Researcher: The target is a DUF2147 domain-containing protein, and the binder is a nanobody, numbered sequentially rather than by an antibody scheme.

Target: MKPCSLPIAAASLLALCWPAAASAEPYYGLWRNPKDSVRVRTHPCGARLCGTVEWANDKAKADAREGGTENLVGTELFRDFRPGKNDIWRGKVFVPDMNKTFSGTLTVTDGGGTLRARGCLFAGVGCKSQYWTRIDEAAPR

Starting design: QLQLVESGGGLVQAGGSMRLSCAASRNSDLIIMGWHRQAPGKQRELVAKIMIGGTKYADSVKGRFTISRDNTKNTVYLQMNSLKVEDTAVYYCAASFELLANYYWGQGTQVTVSS

This is the structural model for those sequences.
């Protein structure tokens, strides 16, 4: 949360402002992987950015169970991301099929429509990016 | 598109050994490769997985099966030792370019262990 910590006397203003440094807001939302088999919601987690599986199709859930992950929906895949240099967010990615956590980066591109997850997986394997597409969530009417 | 071709299955007596191979048609960036199996009347289950950072085995095969990968040939192997009748199944190669549940599957190869 935010530098807008209010004294008690200011509580009546109720301007719960996320500061104008809205570098995290383009990172919030619902995102699908290329096959639309898994959807991850990115959300605040304290002063960090996290991502949790909100939906998965039956095949993805079955694949996850075969790999040892009983409850794919609700699994936190993106953990404790913080803004770093050059607007690259750094944190950890959980790989449930291997029960392992890796360091990674997140970047929002294409005017907010794409979330790029990038990591270099251990020595001997080059860097790989995975691209998630924003699912448009119209405001409630 | 990625194609996975399994080979090496067949009939073997209990206590014997067998090696399965799975060749991937693409030269690249497969992150996870592994083996699953489906016995008659049962759900398909994990046997072994390999990625950079380690391997994972089903409890029922740990100590008997070994997964390995030859990156120069885009091939993953499953060495199966001390085979049991309950290891009888169709064995499927699986691979993914992603860290999640987005697997490509081979056609399967039959392994039959006779008592």
């Amino acid at each position: 949360m935010k530098p807008c910590s209010l004294p008690i006397a200011a509580a009546s203003l109720l301007a719960l402002c996320w500061p104008a440094a809205a570098s995290a807001e383009p990172y919030y939302g619902l995102w699908r992987n290329p096959k639309d088999s898994v959807r991850v919601r990115t959300h605040p987690c304290g002063a960090r950015l996290c991502g949790t599986v909100e939906w998965a199709n039956d095949k993805a859930k079955a694949d996850a169970r075969e790999g040892g992950t009983e409850n794919l929906v609700g699994t936190e895949l993106f953990r404790d991301f913080r803004p770093g240099k050059n607007d690259i967010w750094r944190g950890k990615v959980f790989v449930p099929d291997m029960n392992k956590t890796f360091s990674g980066t997140l970047t929002v591109t294409d005017g907010g429509g794409t979330l790029r997850a990038r990591g270099c997986l251990f020595a001997g394997v080059g860097c790989k990016s995975q691209y998630w597409t924003r699912i448009d969530e119209a405001a409630p009417r | 598109q990625l194609q996975l071709v399994e080979s090496g299955g067949g009939l073997v007596q209990a206590g014997g050994s067998m090696r399965l191979s799975c060749a991937a048609s693409r030269n690249s960036d497969l992150i996870i490769m592994g083996w699953h199996r489906q016995a008659p009347g049962k759900q398909r289950e994990l046997v072994a997985k390999i990625m950079i950072g380690g391997t994972k085995y089903a409890d029922s095969v740990k100590g008997r099966f070994t997964i390995s990968r030859d990156n120069t040939k885009n091939t993953v192997y499953l060495q199966m030792n001390s085979l049991k009748v309950e290891d009888t199944a169709v064995y499927y190669c699986a691979a993914s370019f992603e860290l999640l549940a987005n697997y490509y599957w081979g056609q399967g190869t039959q392994v039959t262990v006779s008592s």

How does the nanobody sit?

Modeller: Every structure and binding outcome here comes from computation, not measurement. In CDR3, L99 rests on target V95, L100 nestles among target V38, L77, P96 and W132, and Y103 hydrogen-bonds to target D97. In CDR2, K49 forms a salt bridge with that aspartate, while M51 covers target M98 and F102. CDR1's D29 pairs with target K128, and the framework leans on target E66.

Researcher: What does T55S+Y103W+Y104W do?

Modeller: Predicted binding is weaker. It replaces the tyrosines that bond to target D97 and lie against target K35. Tryptophans may be too bulky, but the variant's pose is uncertain.

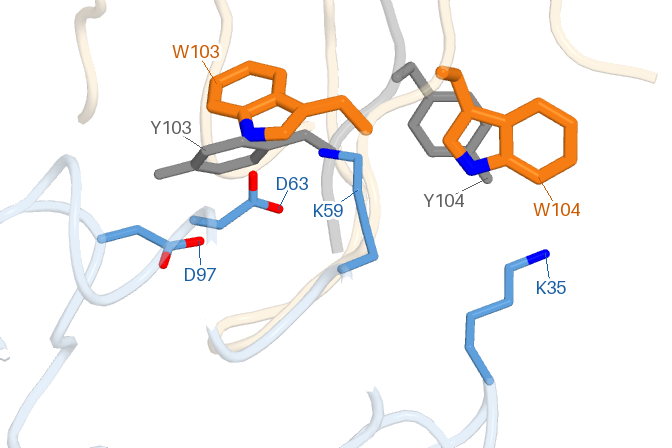
Y103W+Y104W near target K35, D63 and D97, with old side chains gray, new ones orange and target residues blue. The close-ups each come from a single predicted structure, whose polar contacts are dashed; only those that persist from model to model count as bonds in the text.

Researcher: And I32M?

Modeller: It weakens predicted binding. Binder I32 has no consistent target contact, and the methionine cannot be placed reliably, so contacts offer no explanation.

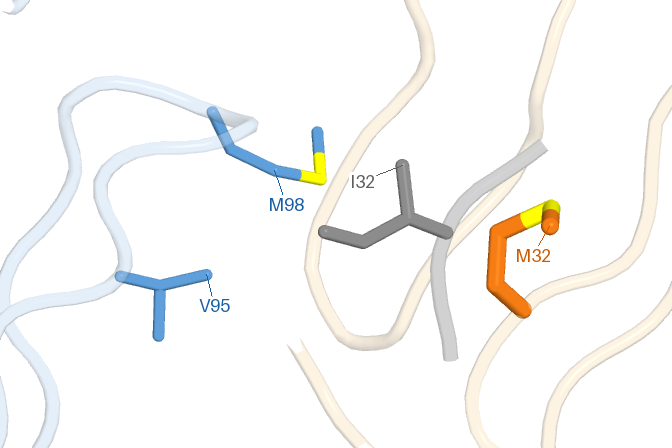
I32M beside target V95 and M98.

Researcher: What about L100H+N102G?

Modeller: Binding is predicted to be weaker. Binder N102 only grazes target K35, whereas L100 occupies a hydrophobic pocket. Polar histidine may suit that pocket poorly, though its effect is not isolated.

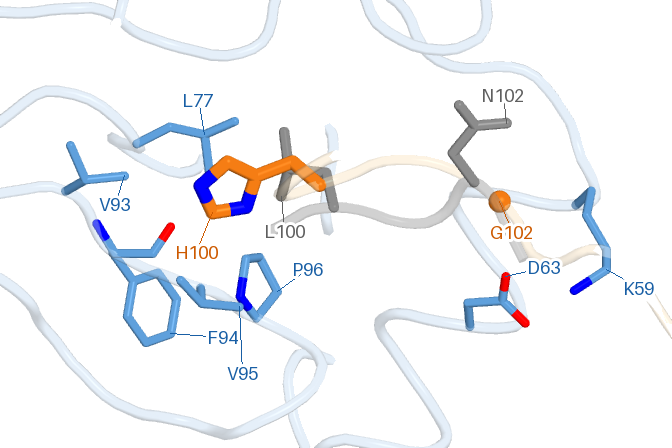
L100H+N102G with target D63, L77 and P96.

Researcher: How does L99I+N102I+Y103L fare?

Modeller: It gives weaker predicted binding. Leucine cannot reproduce the tyrosine's hydrogen bond to target D97, and isoleucine may fit target V95 differently. Without a dependable pose, either cause is conjecture.

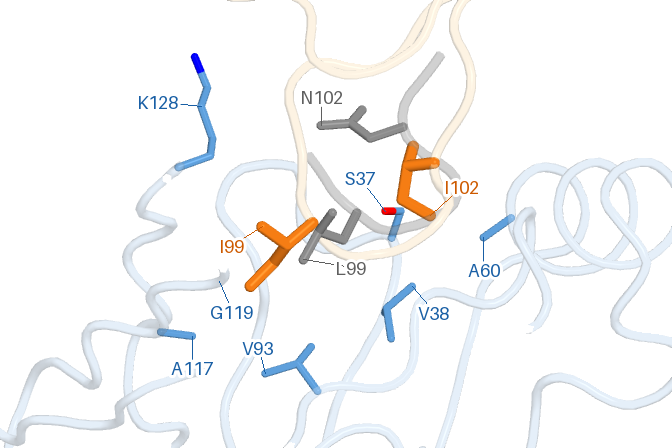
L99I+N102I with target S37, V38 and V93.

Researcher: And I52R+A101V+N102G?

Modeller: Predicted binding weakens, so the start remains the working design. Arginine brings charge where binder I52 touches target L121, and valine adds bulk near target A60 and D63. Either could hurt, but the arrangement is unresolved.

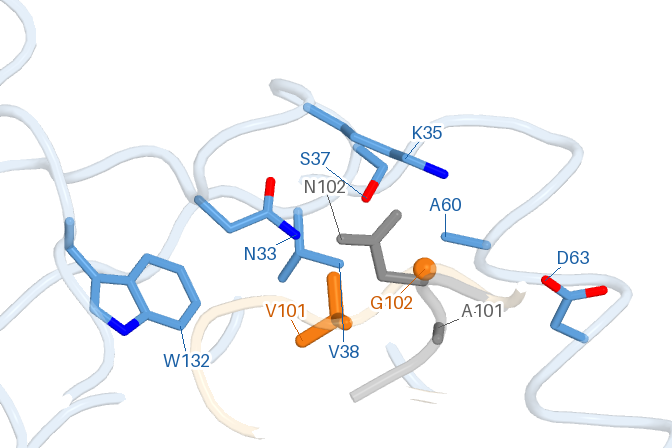
A101V+N102G overlaid on the earlier pose, near target K35, A60 and D63.

Researcher: What does I52F do?

Modeller: Predicted binding is stronger, and the edit joins the working design. Isoleucine reaches only target L121, while the ring also meets F102, G119, C120 and K128, probably burying more surface. Elsewhere, binder K49 gains a salt bridge to target E66, and binder L100 gains a backbone hydrogen bond to target S37 while leaving W132.

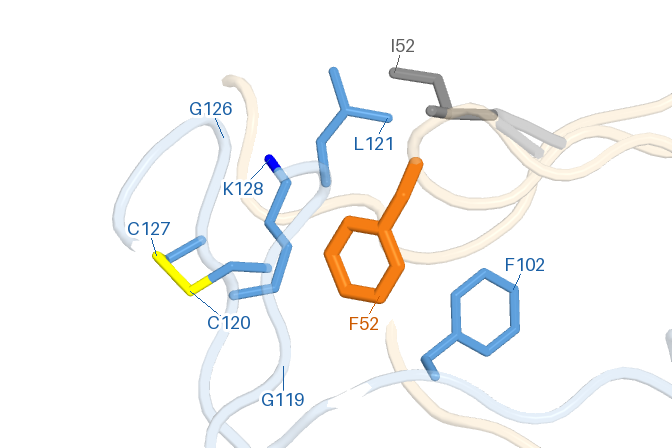
I52F among target F102, G119, C120, L121 and K128.

Researcher: How about M51K+L99T?

Modeller: Predicted binding is far weaker, with no trustworthy pose. Binder M51 covers target V95, M98 and F102, and binder L99 shares V95. Charged or polar replacements probably match this greasy patch badly.

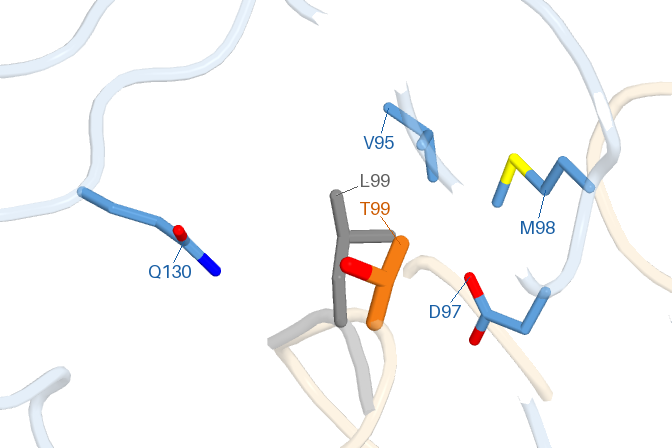
L99T near target V95, D97 and M98.

Researcher: And K49Y+A101E?

Modeller: Expect much weaker binding. Tyrosine cannot keep the lysine's salt bridge to target E66. Glutamate replaces an alanine lying against target K35 and might lack room, though its placement is unclear.

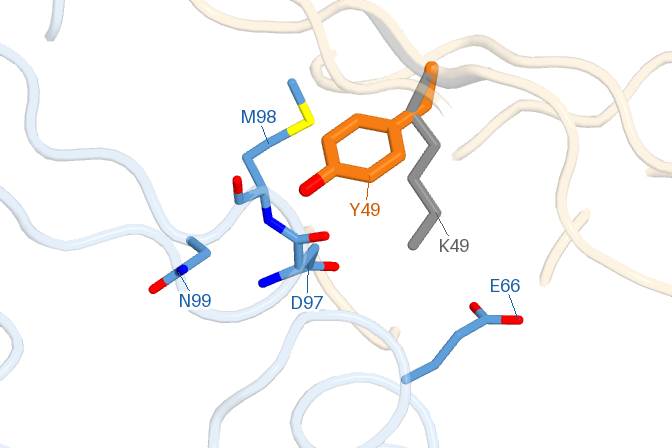
K49Y overlaid on the earlier pose, beside target E66, D97 and M98.

Researcher: What happens with I31N+K56L+E98L?

Modeller: The prediction is far weaker binding. Binder I31 touches target Q130, binder K56 touches target G67 and M98, and binder E98 hydrogen-bonds to target N33 and the K35 backbone. Losing those bonds is a plausible cause, with no reliable structure to confirm it.

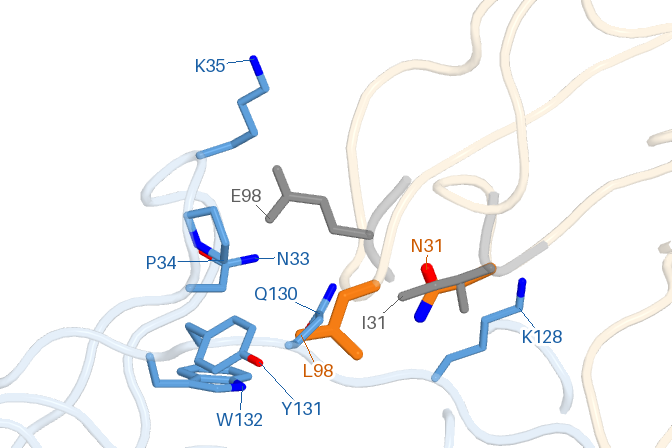
I31N+E98L overlaid on the earlier pose, near target N33, K35 and Q130.

Researcher: And K56L+A101G+Y103R?

Modeller: This strengthens predicted binding, and all three edits carry forward. Arginine trades the hydrogen bond to target D97 for salt bridges with D63 and E66, despite the target's positive K59 nearby. Binder L56 stays on target M98, while G101 gives up contact with target K35. Charge pairing may drive the gain, but the edits come together.

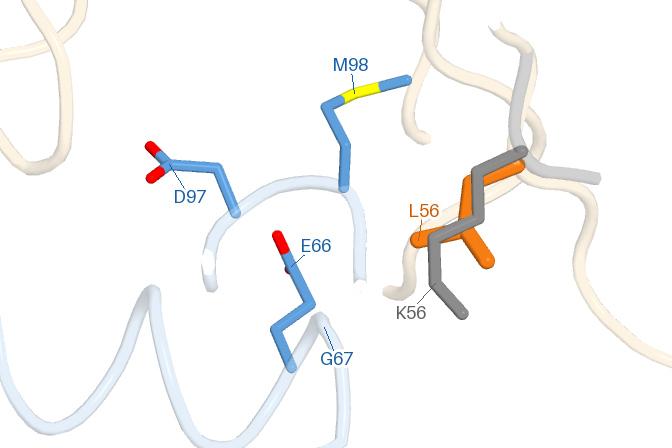
K56L beside target G67 and M98.

Researcher: How does I50L+L100A compare?

Modeller: Its predicted binding is weaker. Binder position 50 only brushes target M98 either way. Alanine keeps the backbone bond to target S37 and touches A60, but loses leucine's contacts with target V38, A64, L72, P96 and D97, suggesting an underfilled pocket.

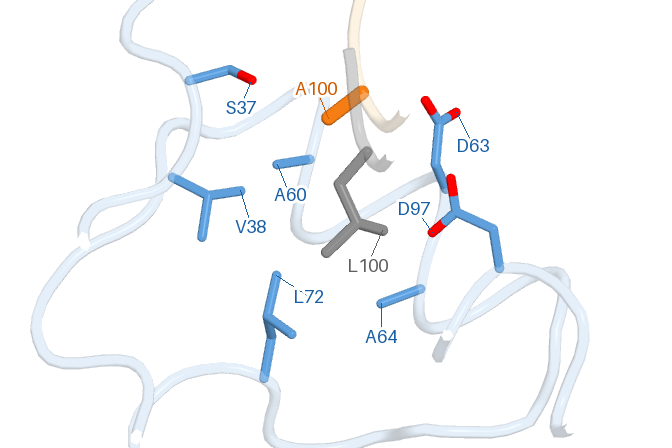
L100A among target S37, V38, A60 and L72.

Researcher: What about I32L?

Modeller: Predicted binding is essentially unchanged, and the edit is not kept. Both isomers lie against target D97 and M98, so they seem to do the same job.

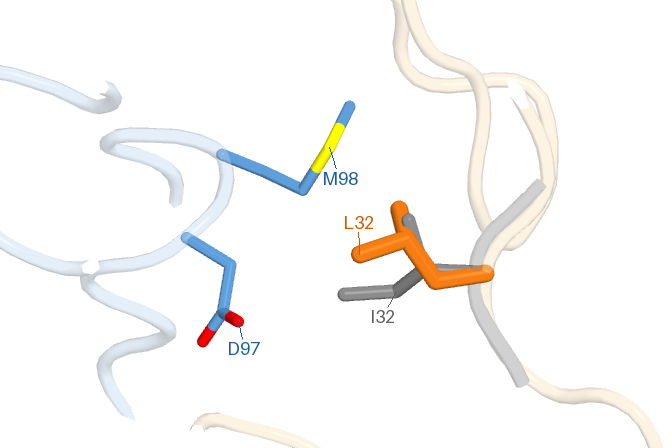
I32L beside target D97 and M98.

Researcher: And L30D+R103Y?

Modeller: Predicted binding becomes much weaker. Binder L30 only skims target K128, while restoring tyrosine removes the charge that pairs with target D63 and E66. That loss is the likelier cause, but the pose is uncertain and the aspartate may contribute.

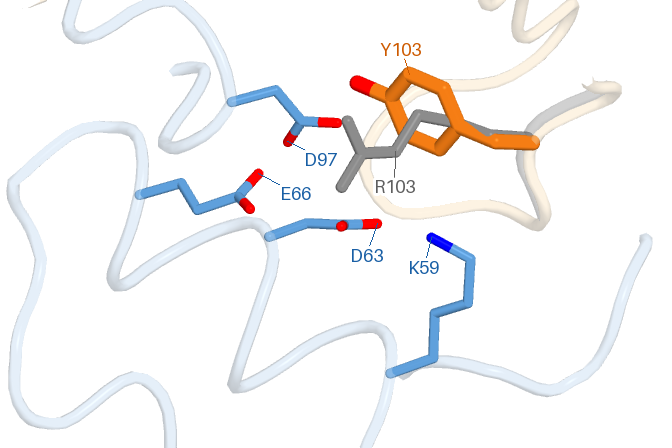
R103Y near target K59, D63 and E66.

Researcher: What does L56H+L100E do?

Modeller: It makes predicted binding far weaker and leaves the pose unsettled. One leucine covers target M98, and the other sits among target V38, L72 and P96, where burying a charge would probably be costly.

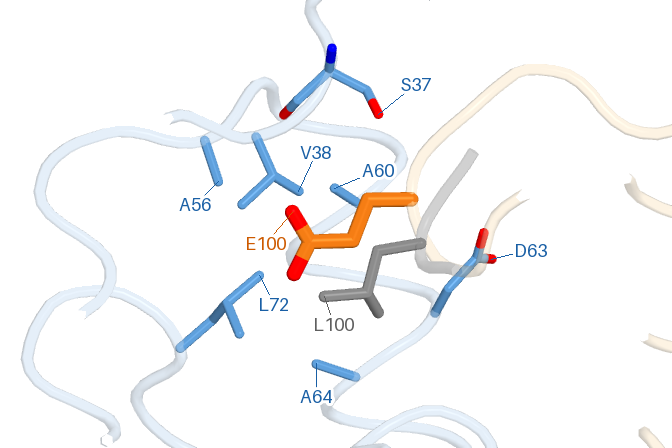
L100E overlaid on the earlier pose, among target V38, A64 and L72.

Researcher: How about F52L?

Modeller: Predicted binding stays about level, and the working design retains F52. Leucine touches target G126 instead of F102, G119, L121 and K128, while binder L99 picks up target D97. The contacts do not clearly explain why losing the ring costs so little.

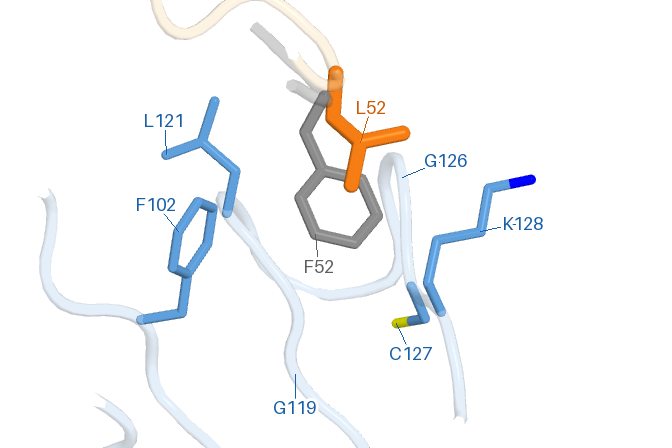
F52L with target F102, L121, G126 and K128.

Researcher: And G53Y+T55Y+E98W?

Modeller: Modelled binding is much weaker. Binder G53 and T55 hardly reach the target, but E98 hydrogen-bonds to target N33 and K35. Three large rings could crowd the interface or disrupt those bonds; no convincing pose shows which.

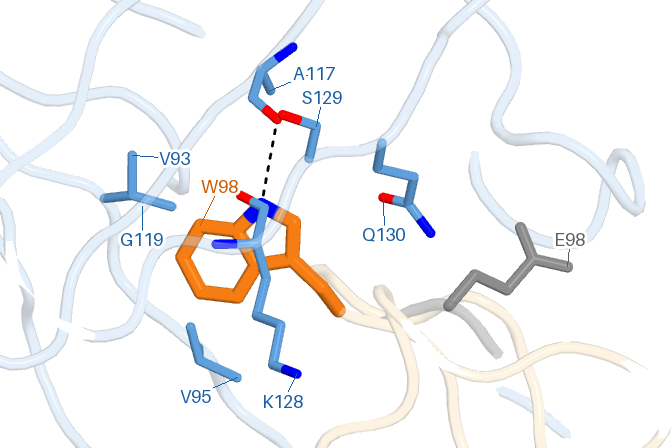
E98W with target V95, K128 and Q130.

Researcher: What happens with L56D?

Modeller: Predicted binding is far weaker from this edit alone. Leucine rests on target M98. Aspartate, whose placement is uncertain, offers little hydrophobic surface and may be repelled by nearby target D97.

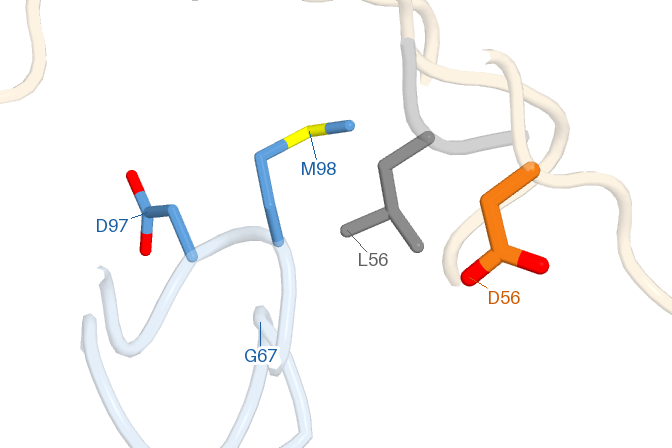
L56D near target G67, D97 and M98.

Researcher: And L100F+N102D?

Modeller: Predicted binding is stronger, and both edits enter the working design. Phenylalanine keeps the bond to target S37 and contacts with V38, L72 and P96, exchanging A64 and D97 for A60. Aspartate turns a glancing contact with target K35 into a salt bridge, and binder G101 gains a backbone hydrogen bond to target K59. Pocket filling and charge pairing may both contribute.

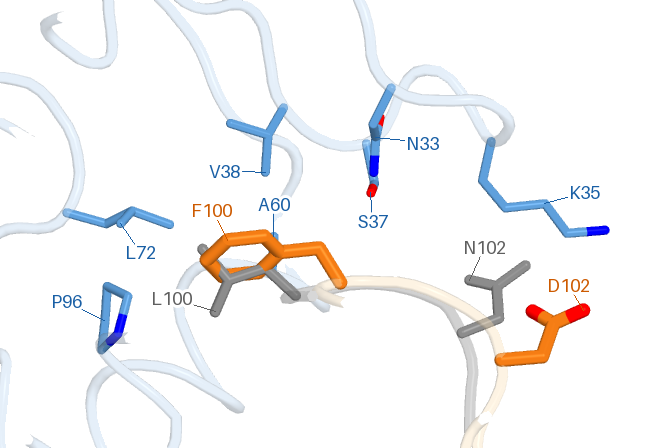
L100F+N102D among target K35, V38, A60, L72 and P96.

Researcher: Which design is best overall?

Modeller: The one carrying I52F+K56L+L100F+A101G+N102D+Y103R. Its predicted binding is far stronger than the start's, with moderate confidence in the modelled interface.

Final design: QLQLVESGGGLVQAGGSMRLSCAASRNSDLIIMGWHRQAPGKQRELVAKIMFGGTLYADSVKGRFTISRDNTKNTVYLQMNSLKVEDTAVYYCAASFELFGDRYWGQGTQVTVSS

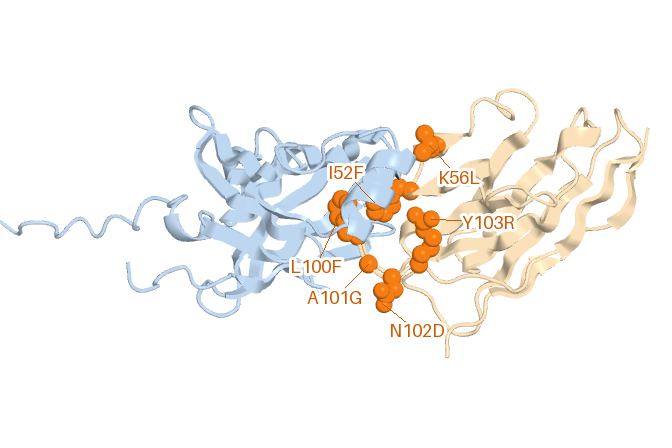
The final complex, with the target pale blue, the binder pale orange and side chains that differ from the start as orange spheres.

Researcher: What does this target want from a binder?

Modeller: The predictions favor hydrophobic contacts bordered by matched charges. Binder position 100 suits leucine or phenylalanine against target V38, L72 and P96. Binder M51, L56 and L99 cover the patch around target V95 and M98, and position 52 does well with phenylalanine, with leucine comparable. Around these, the favored design pairs binder K49 with target E66 and D97, binder R103 with target D63 and E66, and binder D102 with target K35, while keeping its own E98 and a small residue at 101.

The predictions argue against aspartate at binder position 56 and methionine at 32. Less directly, because those edits come in groups, they disfavor small or polar residues at 100, polar ones at 51 and 99, and removing the charges at 49, 98 and 103.